# Fitting a helical minibinder to a bacterial cytochrome c

A tryptophan sits in a loop of cytochrome c from a Myxococcales bacterium, offering a binder both a broad ring to lean on and a hydrogen bond donor. The site around it mixes small nonpolar side chains, accessible backbone and acidic residues.

The target, possibly one domain of a larger protein: MNKSLFVALLATGCFGASPAERARAADIASLAADPSRGRDLYLEACAVCHGDLGEGASGPDLADASALDADEVVLLLMWGPRSMPSFETWPDQDLADVTSWVREGR

The starting minibinder, 79 residues long: GPELITEEEREAVRELLKELRKYAEAFKAVGSPEIFDLLHYFINEANKYRGLKEKSEVLSVEELRELFEEIIRKLEEAQ

Predicted structure:
């Protein structure tokens, strides 16, 4: 098929994240993170769905989060898949901190 | 000038989130698409109180408290 169909598929946003979102996520992933502060943020805003230790509740467990890179976790938080709220309005440092706890501090 | 979110308002919203967290097992046990939609709407609006400096298009703390009470009422009715 021709390039027009290929370009149309790319233009539908099937990738999920814009270049600006990817750039922000990369910047956040480069910040020095505080996982203790991340734990406090997590308990406040995430534990209702994911459990106090990431063991899952109404949302899935987070056992595999350490397999994702920091920028990938940030992208999920910013994007907010249909079954999860968006955290894109959070400050960059807060996103960095919670990401570090979710990935490594549990 | 623009109306700013106060620390008292941020703290009030934070306290509602802490209270909501106590219902995690109820959401797991009896949650429905309707209940989860309300929960997600609540959390999306509460997230604005963490990140934004100005009250532009956010629910008031009073409206969030009303939404919190509706969510709890629906959970209790479902149990």
């Amino acid at each position: 098929m021709n390039k027009s169909l290929f370009v149309a598929l790319l233009a539908t946003g099937c990738f999920g994240a814009s270049p600006a979102e990817r750039a922000r996520a990369a910047d956040i992933a480069s910040l020095a993170a505080d996982p203790s502060r991340g734990r406090d943020l997590y308990l406040e805003a995430c534990a209702v769905c994911h459990g106090d230790l990431g063991e899952g509740a109404s949302g899935p467990d987070l056992a595999d989060a350490s397999a994702l890179d920091a920028d990938e976790v940030v992208l999920l938080l910013m994007w907010g898949p249909r079954s999860m709220p968006s955290f894109e309005t959070w400050p960059d440092q807060d996103l960095a901190d919670v990401t570090s706890w979710v990935r490594e501090g549990r | 000038g623009p109306e700013l979110i106060t620390e008292e308002e941020r703290e009030a919203v934070r306290e509602l989130l802490k209270e909501l967290r106590k219902y995690a097992e109820a959401f797991k046990a009896v949650g429905s698409p309707e209940i989860f939609d309300l929960l997600h709407y609540f959390i999306n609006e509460a997230n604005k109180y963490r990140g934004l400096k100005e009250k532009s298009e956010v629910l008031s703390v009073e409206e969030l408290r009303e939404l919190f009470e509706e969510i709890i009422r629906k959970l209790e009715e479902a149990q």

Every structure and binding effect described here is predicted, and none has been measured. A script picks the substitutions, and each mutant is built on and compared with the best design so far, the incumbent.

## The proline loop and the neighboring valine

The first mutant is H40V, on binder helix 2. The histidine rests against target S83 and P85 and hydrogen bonds to the S83 backbone. H40V leaves the design a stronger predicted binder and becomes the incumbent. Valine keeps only the P85 contact, while binder L39 gains one with target V48. A compact nonpolar group probably suits the proline ring better than histidine, which is costly to strip of water.

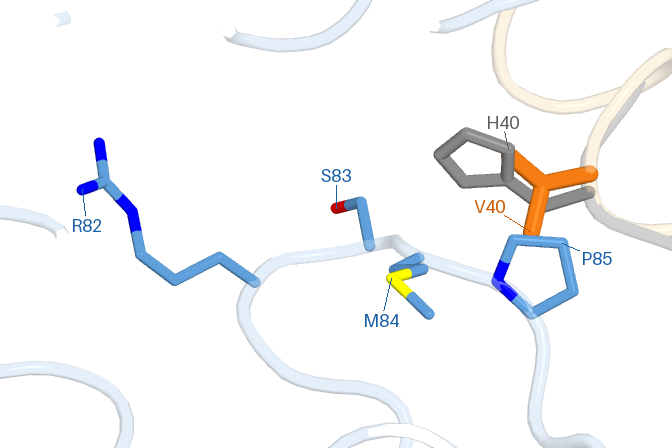
H40V beside target S83 and P85, with the old side chain gray, the new one orange and target residues blue. Here and below, any dashes link polar atoms that lie close in one sampled model; only those that persist from model to model count as bonds in the text.

Next comes A24S+F36H. Binder A24, on helix 1, touches target V48, and binder F36 lies against target S58 and S83. The binder bearing both is predicted to stick better than the incumbent, and replaces it. The serine hydrogen bonds to the V48 backbone and the histidine to the S83 backbone. Either bond could explain the gain.

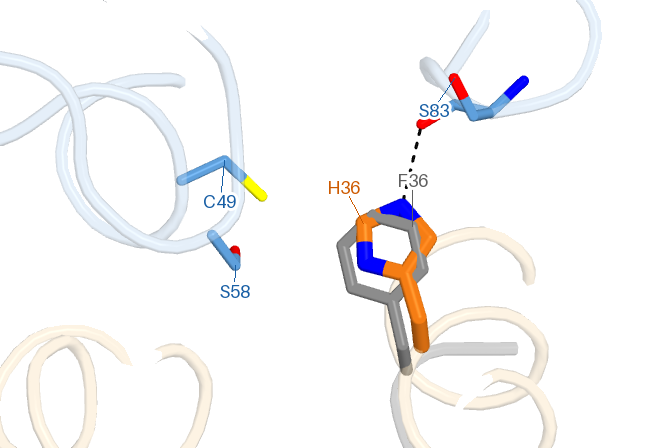
F36H with target C49, S58 and S83.

## Around the tryptophan

L20E+N44E+N47L replaces a leucine that grazes target V48 and two asparagines that hydrogen bond to the target S86 backbone. Binder N47 also bonds to target T89 and W90. The predicted result is a large setback, with no reliable bound arrangement. Leucine's inability to form side-chain hydrogen bonds may contribute, as may the added negative charges.

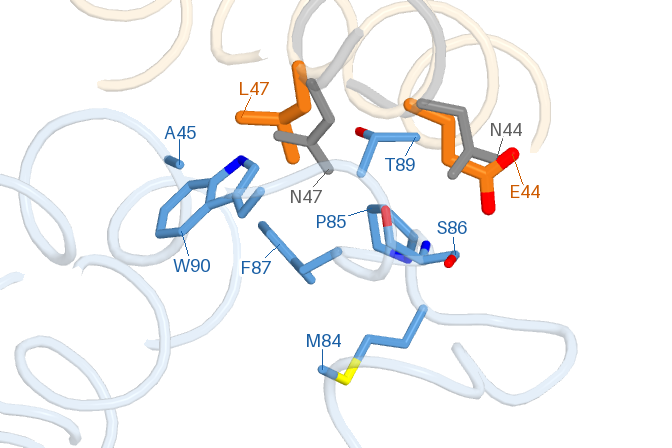
N47L and N44E, laid onto the earlier design's pose, near target S86, T89 and W90.

R50H changes an arginine that touches target L41 and W90, forms salt bridges with target E44 and D94, and sits near target R37. It leaves computed binding about unchanged, and the incumbent stays. Histidine still meets W90 and hydrogen bonds to D94. Less repulsion from R37 may offset the lost salt bridges.

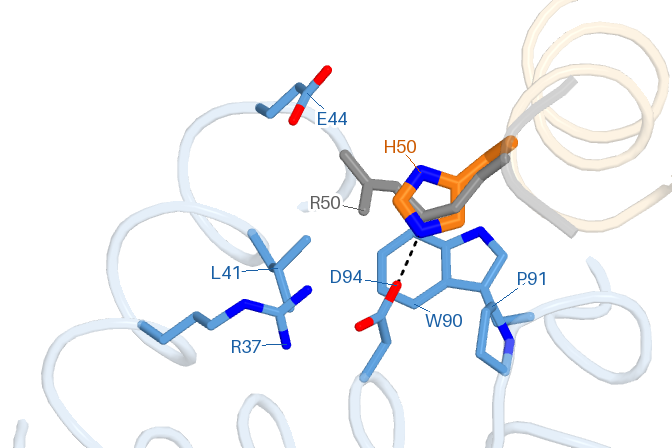
R50H among target R37, E44, W90 and D94.

## Where helix 1 meets the target

In L17F+L20H+H36Y, the leucines skim target E44 and V48 respectively, and the old histidine bonds to the target S83 backbone. The trio leaves a much weaker binder in the model. Tyrosine keeps that bond and both new helix 1 rings press on E44, but binder S24 loses its hold on V48. The extra bulk may push helix 1 out of position.

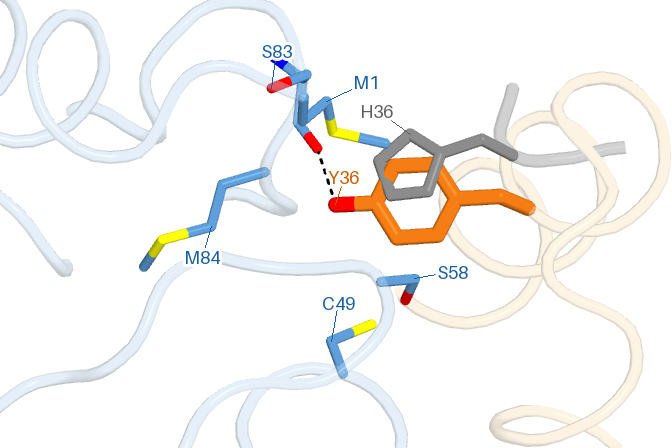
H36Y with target C49, S58 and S83.

K18R+F27I+E76K alters a phenylalanine resting on target V48 and two residues with no steady target contact. This mutant is expected to stick better than the incumbent, and all three substitutions carry forward. Binder R18 forms a salt bridge with target E44, the isoleucine only brushes the target, and binder K76, on helix 3, finds no partner. The bridge is a plausible cause, though a more positive overall charge could also suit this acidic site.

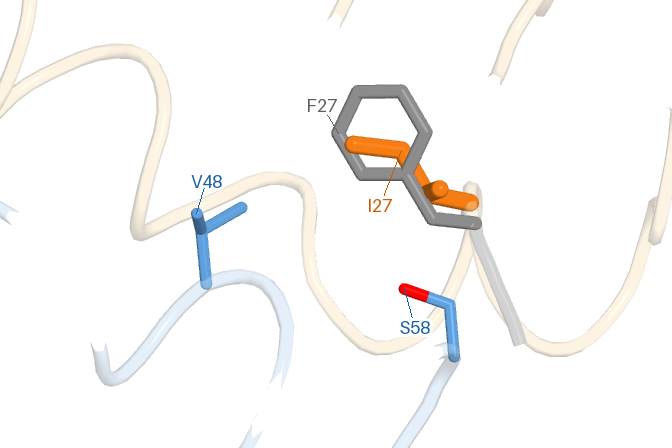
F27I near target V48 and S58.

S24Y replaces the serine that hydrogen bonds to the target V48 backbone. In sum, the prediction is a setback. Tyrosine reaches further, bonding to target E55 and the target D52 backbone, but gives up the V48 bond. Its wider reach apparently cannot make up for the serine's close fit.

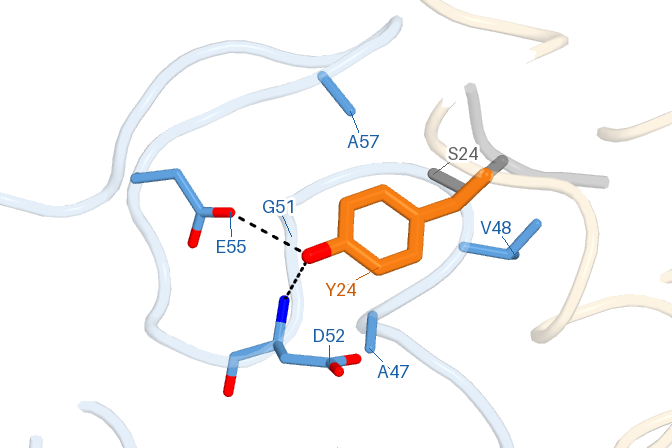
S24Y with target V48, D52 and E55.

## The nonpolar center and its acidic rim

L17R+I43F+N44Q changes a leucine lying on target E44 and two residues on target P85, the asparagine also bonding to the target S86 backbone. The combination greatly weakens predicted binding. Those contacts survive and phenylalanine adds target A45 and V48, yet binder S24 lets go of V48. The ring may crowd the center.

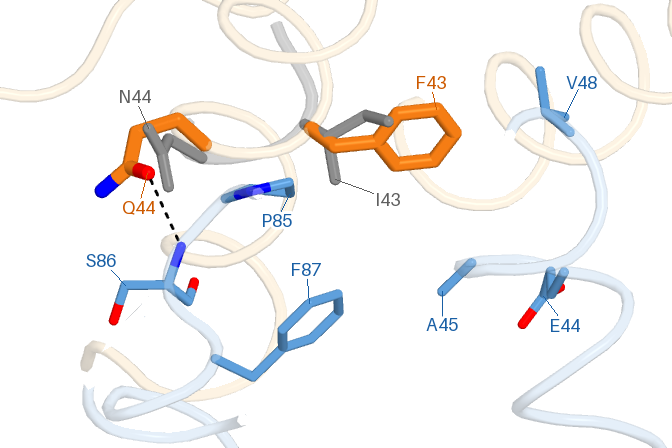
I43F and N44Q beside target A45, V48, P85 and S86.

In R21F+K28R+I43M, the old arginine leans on target L43 and forms a salt bridge with target D52. The lysine touches target A57, and the isoleucine target P85. These changes leave a far weaker predicted binder. Binder R28 takes over the D52 bridge, but binder S24 loses its hydrogen bond and binder L39 leaves target C49. Reaching D52 from elsewhere may shift the fit.

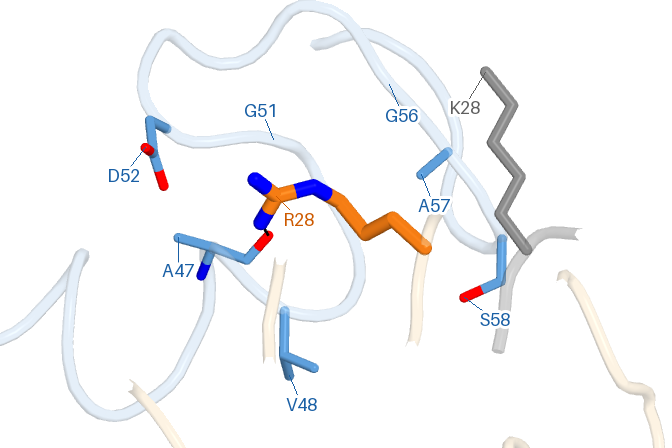
K28R with target A47, V48, D52 and A57.

R14M+R18E+I43S replaces both helix 1 arginines at target E44, along with the isoleucine on target P85. The binder bearing them is modelled to stick far worse than the incumbent. The R18 salt bridge disappears, while serine still touches P85. Reversing a charge near E44 and shrinking a nonpolar contact are both likely costs.

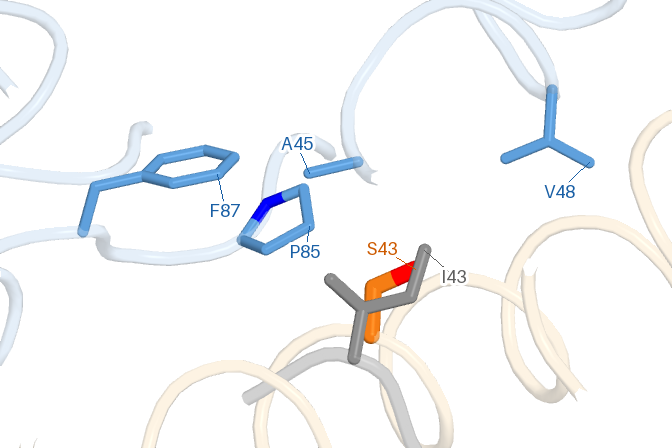
I43S near target A45, V48, P85 and F87.

L20I+R21Q alters the leucine at the fringe of target V48 and the arginine paired with target D52. The computed verdict is a large setback. Isoleucine remains marginal, and glutamine settles on V48 with no salt bridge, which points suspicion at binder position 21.

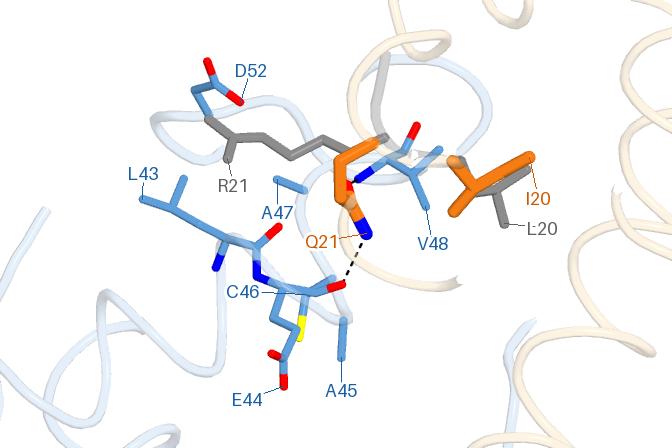
R21Q and L20I with target L43, V48 and D52.

R21M changes that arginine alone, at its contacts with target L43 and D52. It sharply weakens predicted binding. Methionine lies against target A47 and V48 but has no charge to offer D52. With nothing else substituted, this is the best evidence that nonpolar contact here cannot replace the salt bridge.

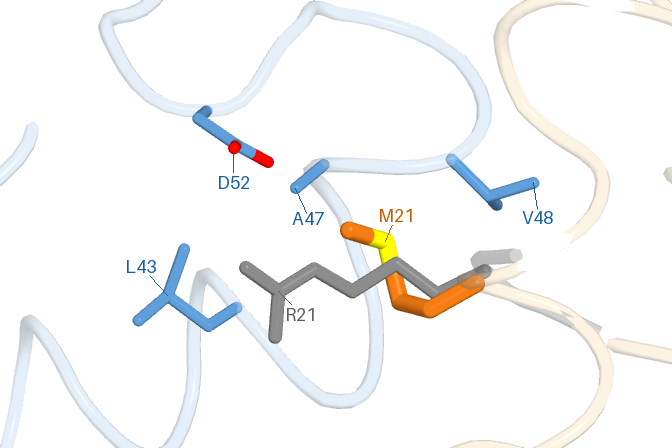
R21M among target L43, A47, V48 and D52.

## Across both binding helices

L17M+I43L+K48R changes residues that touch target E44, P85 and, faintly, T89, in that order. It leaves an about equally good binder by prediction and is not carried forward. Methionine adds target A45, and the other two repeat their predecessors' contacts. Each keeps its chemical character, which probably explains the tolerance.

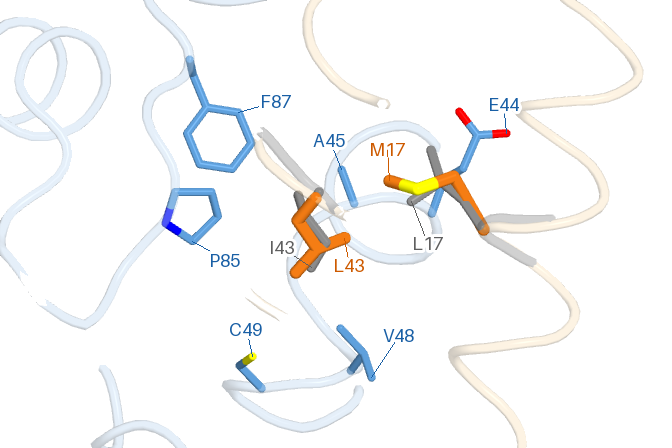
I43L and L17M with target E44, A45 and P85.

L17M+S24L replaces the leucine on target E44 and the serine bonded to target V48. This mutant is predicted to stick worse than the incumbent. Methionine again adds target A45, while the new leucine touches target V48 and G51 without the hydrogen bond. Since L17M appears in a neutral mutant, losing the serine is the likelier cause.

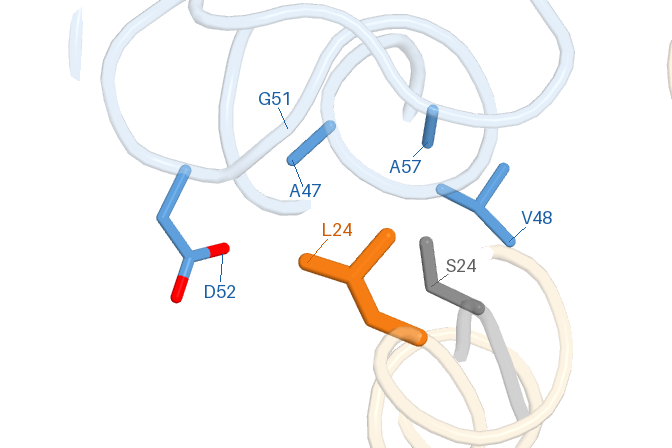
S24L beside target V48 and G51.

R21Y+V40I+N44W changes the binder's partners for target D52, P85 and the S86 backbone, respectively. Overall, the model sees a large setback. Tyrosine hydrogen bonds to D52, isoleucine adds target S83, and tryptophan touches S86 without bonding to it. A neutral hydrogen bond may be a poor substitute for the salt bridge, though the other changes could also hurt.

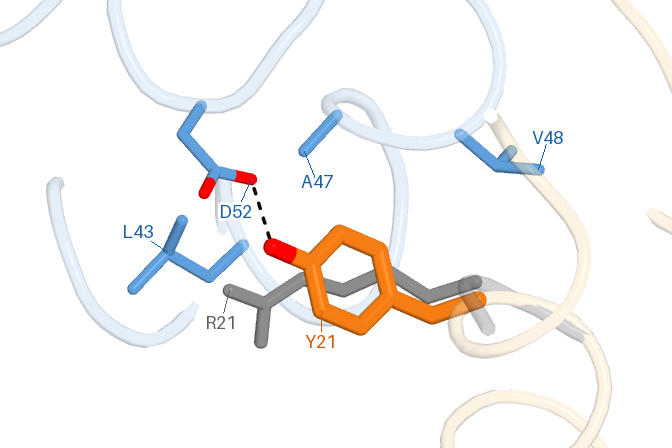
R21Y with target A47 and D52.

In R18K+H36P+V40I, the arginine pairs with target E44, the histidine bonds to the target S83 backbone, and the valine sits on target P85. The set greatly weakens computed binding. Isoleucine again adds S83, but lysine scarcely reaches E44 and proline makes no stable contact. The loss of both polar links is a likely reason, and proline may also disturb helix 2.

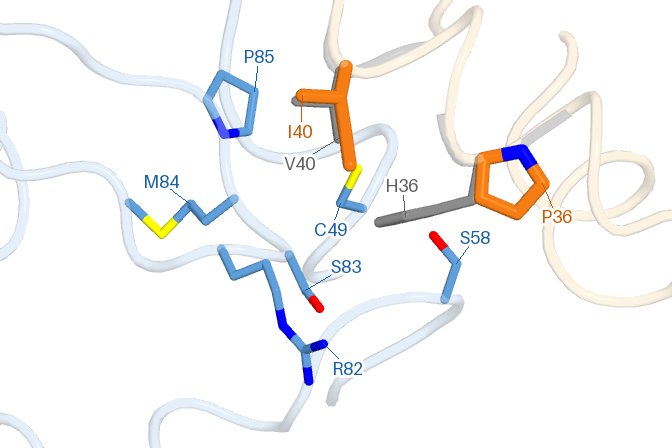
V40I and H36P near target S58, S83 and P85.

L39W replaces the leucine resting on target C49. It leaves a much weaker predicted binder. Tryptophan covers target V48 as well as C49, but binder S24 loses its hydrogen bond to V48. The large ring probably wedges into a space better suited to leucine.

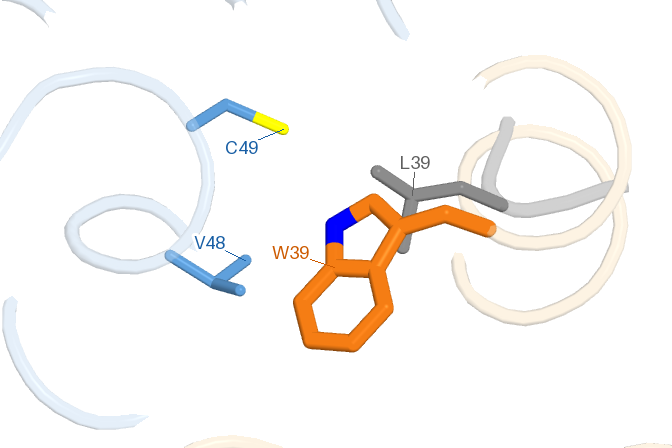
L39W against target V48 and C49.

R21Q+N47S+R50F changes the arginine paired with target D52, the asparagine bonded to target S86, T89 and W90, and the arginine bridging target E44 and D94. The binder bearing them is expected to stick far worse than the incumbent. No dependable complex emerges, so new contacts cannot explain the result, but removing polar links from both helices is a plausible cause.

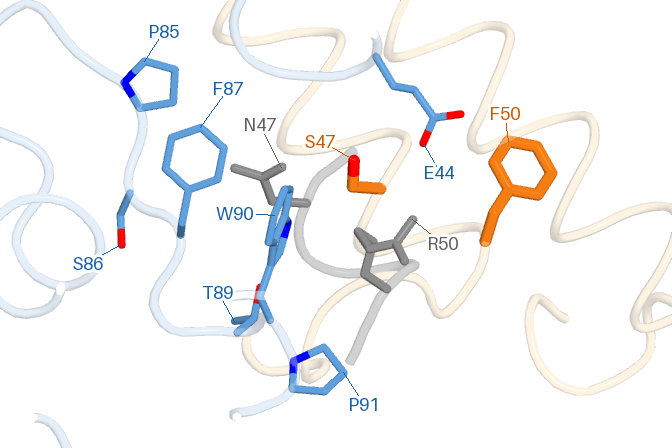
R50F and N47S, laid onto the earlier design's pose, near target E44, S86 and W90.

## The whole interface

The best design carries K18R+A24S+F27I+F36H+H40V+E76K. It is predicted to bind far better than the start, with a confidently modelled interface.

Its sequence: GPELITEEEREAVRELLRELRKYSEAIKAVGSPEIHDLLVYFINEANKYRGLKEKSEVLSVEELRELFEEIIRKLKEAQ

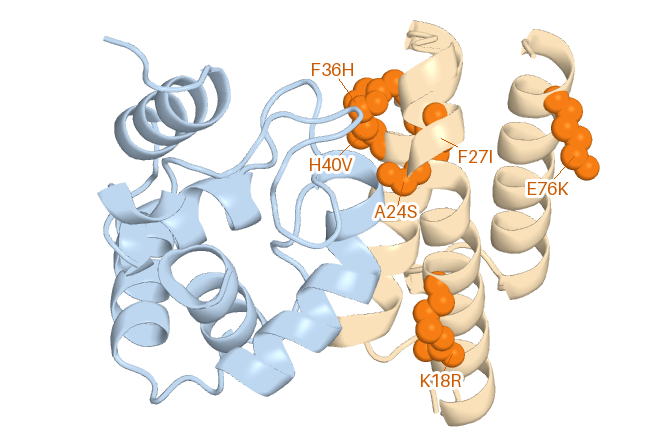
The final complex, with the target pale blue, the binder pale orange and side chains that differ from the start as orange spheres.

The predictions favor positive charge facing the target's acidic rim. Arginine at binder position 21, paired with target D52, has the clearest support, since every mutant without it fares far worse. Arginine at binder 18 appears to suit target E44, though it never changes alone. Binder position 50 accepts arginine or histidine.

In the center, they favor modest nonpolar side chains on the binder: leucine at 39 against target C49, and valine at 40 with isoleucine or leucine at 43 against target P85. Around these, they favor hydrogen bonds to the target backbone, from binder S24 to V48, binder H36 to S83, and binder N44 and N47 to S86, with N47 also engaging target W90. The evidence for the histidine and asparagines comes only from combined substitutions.

The predictions argue against bulk at binder positions 24 and 39 and, less directly, against new acidic residues near target E44 or proline at binder 36. Above all, they discourage buying extra contact at the price of the salt bridge to target D52 or the hydrogen bond to target V48.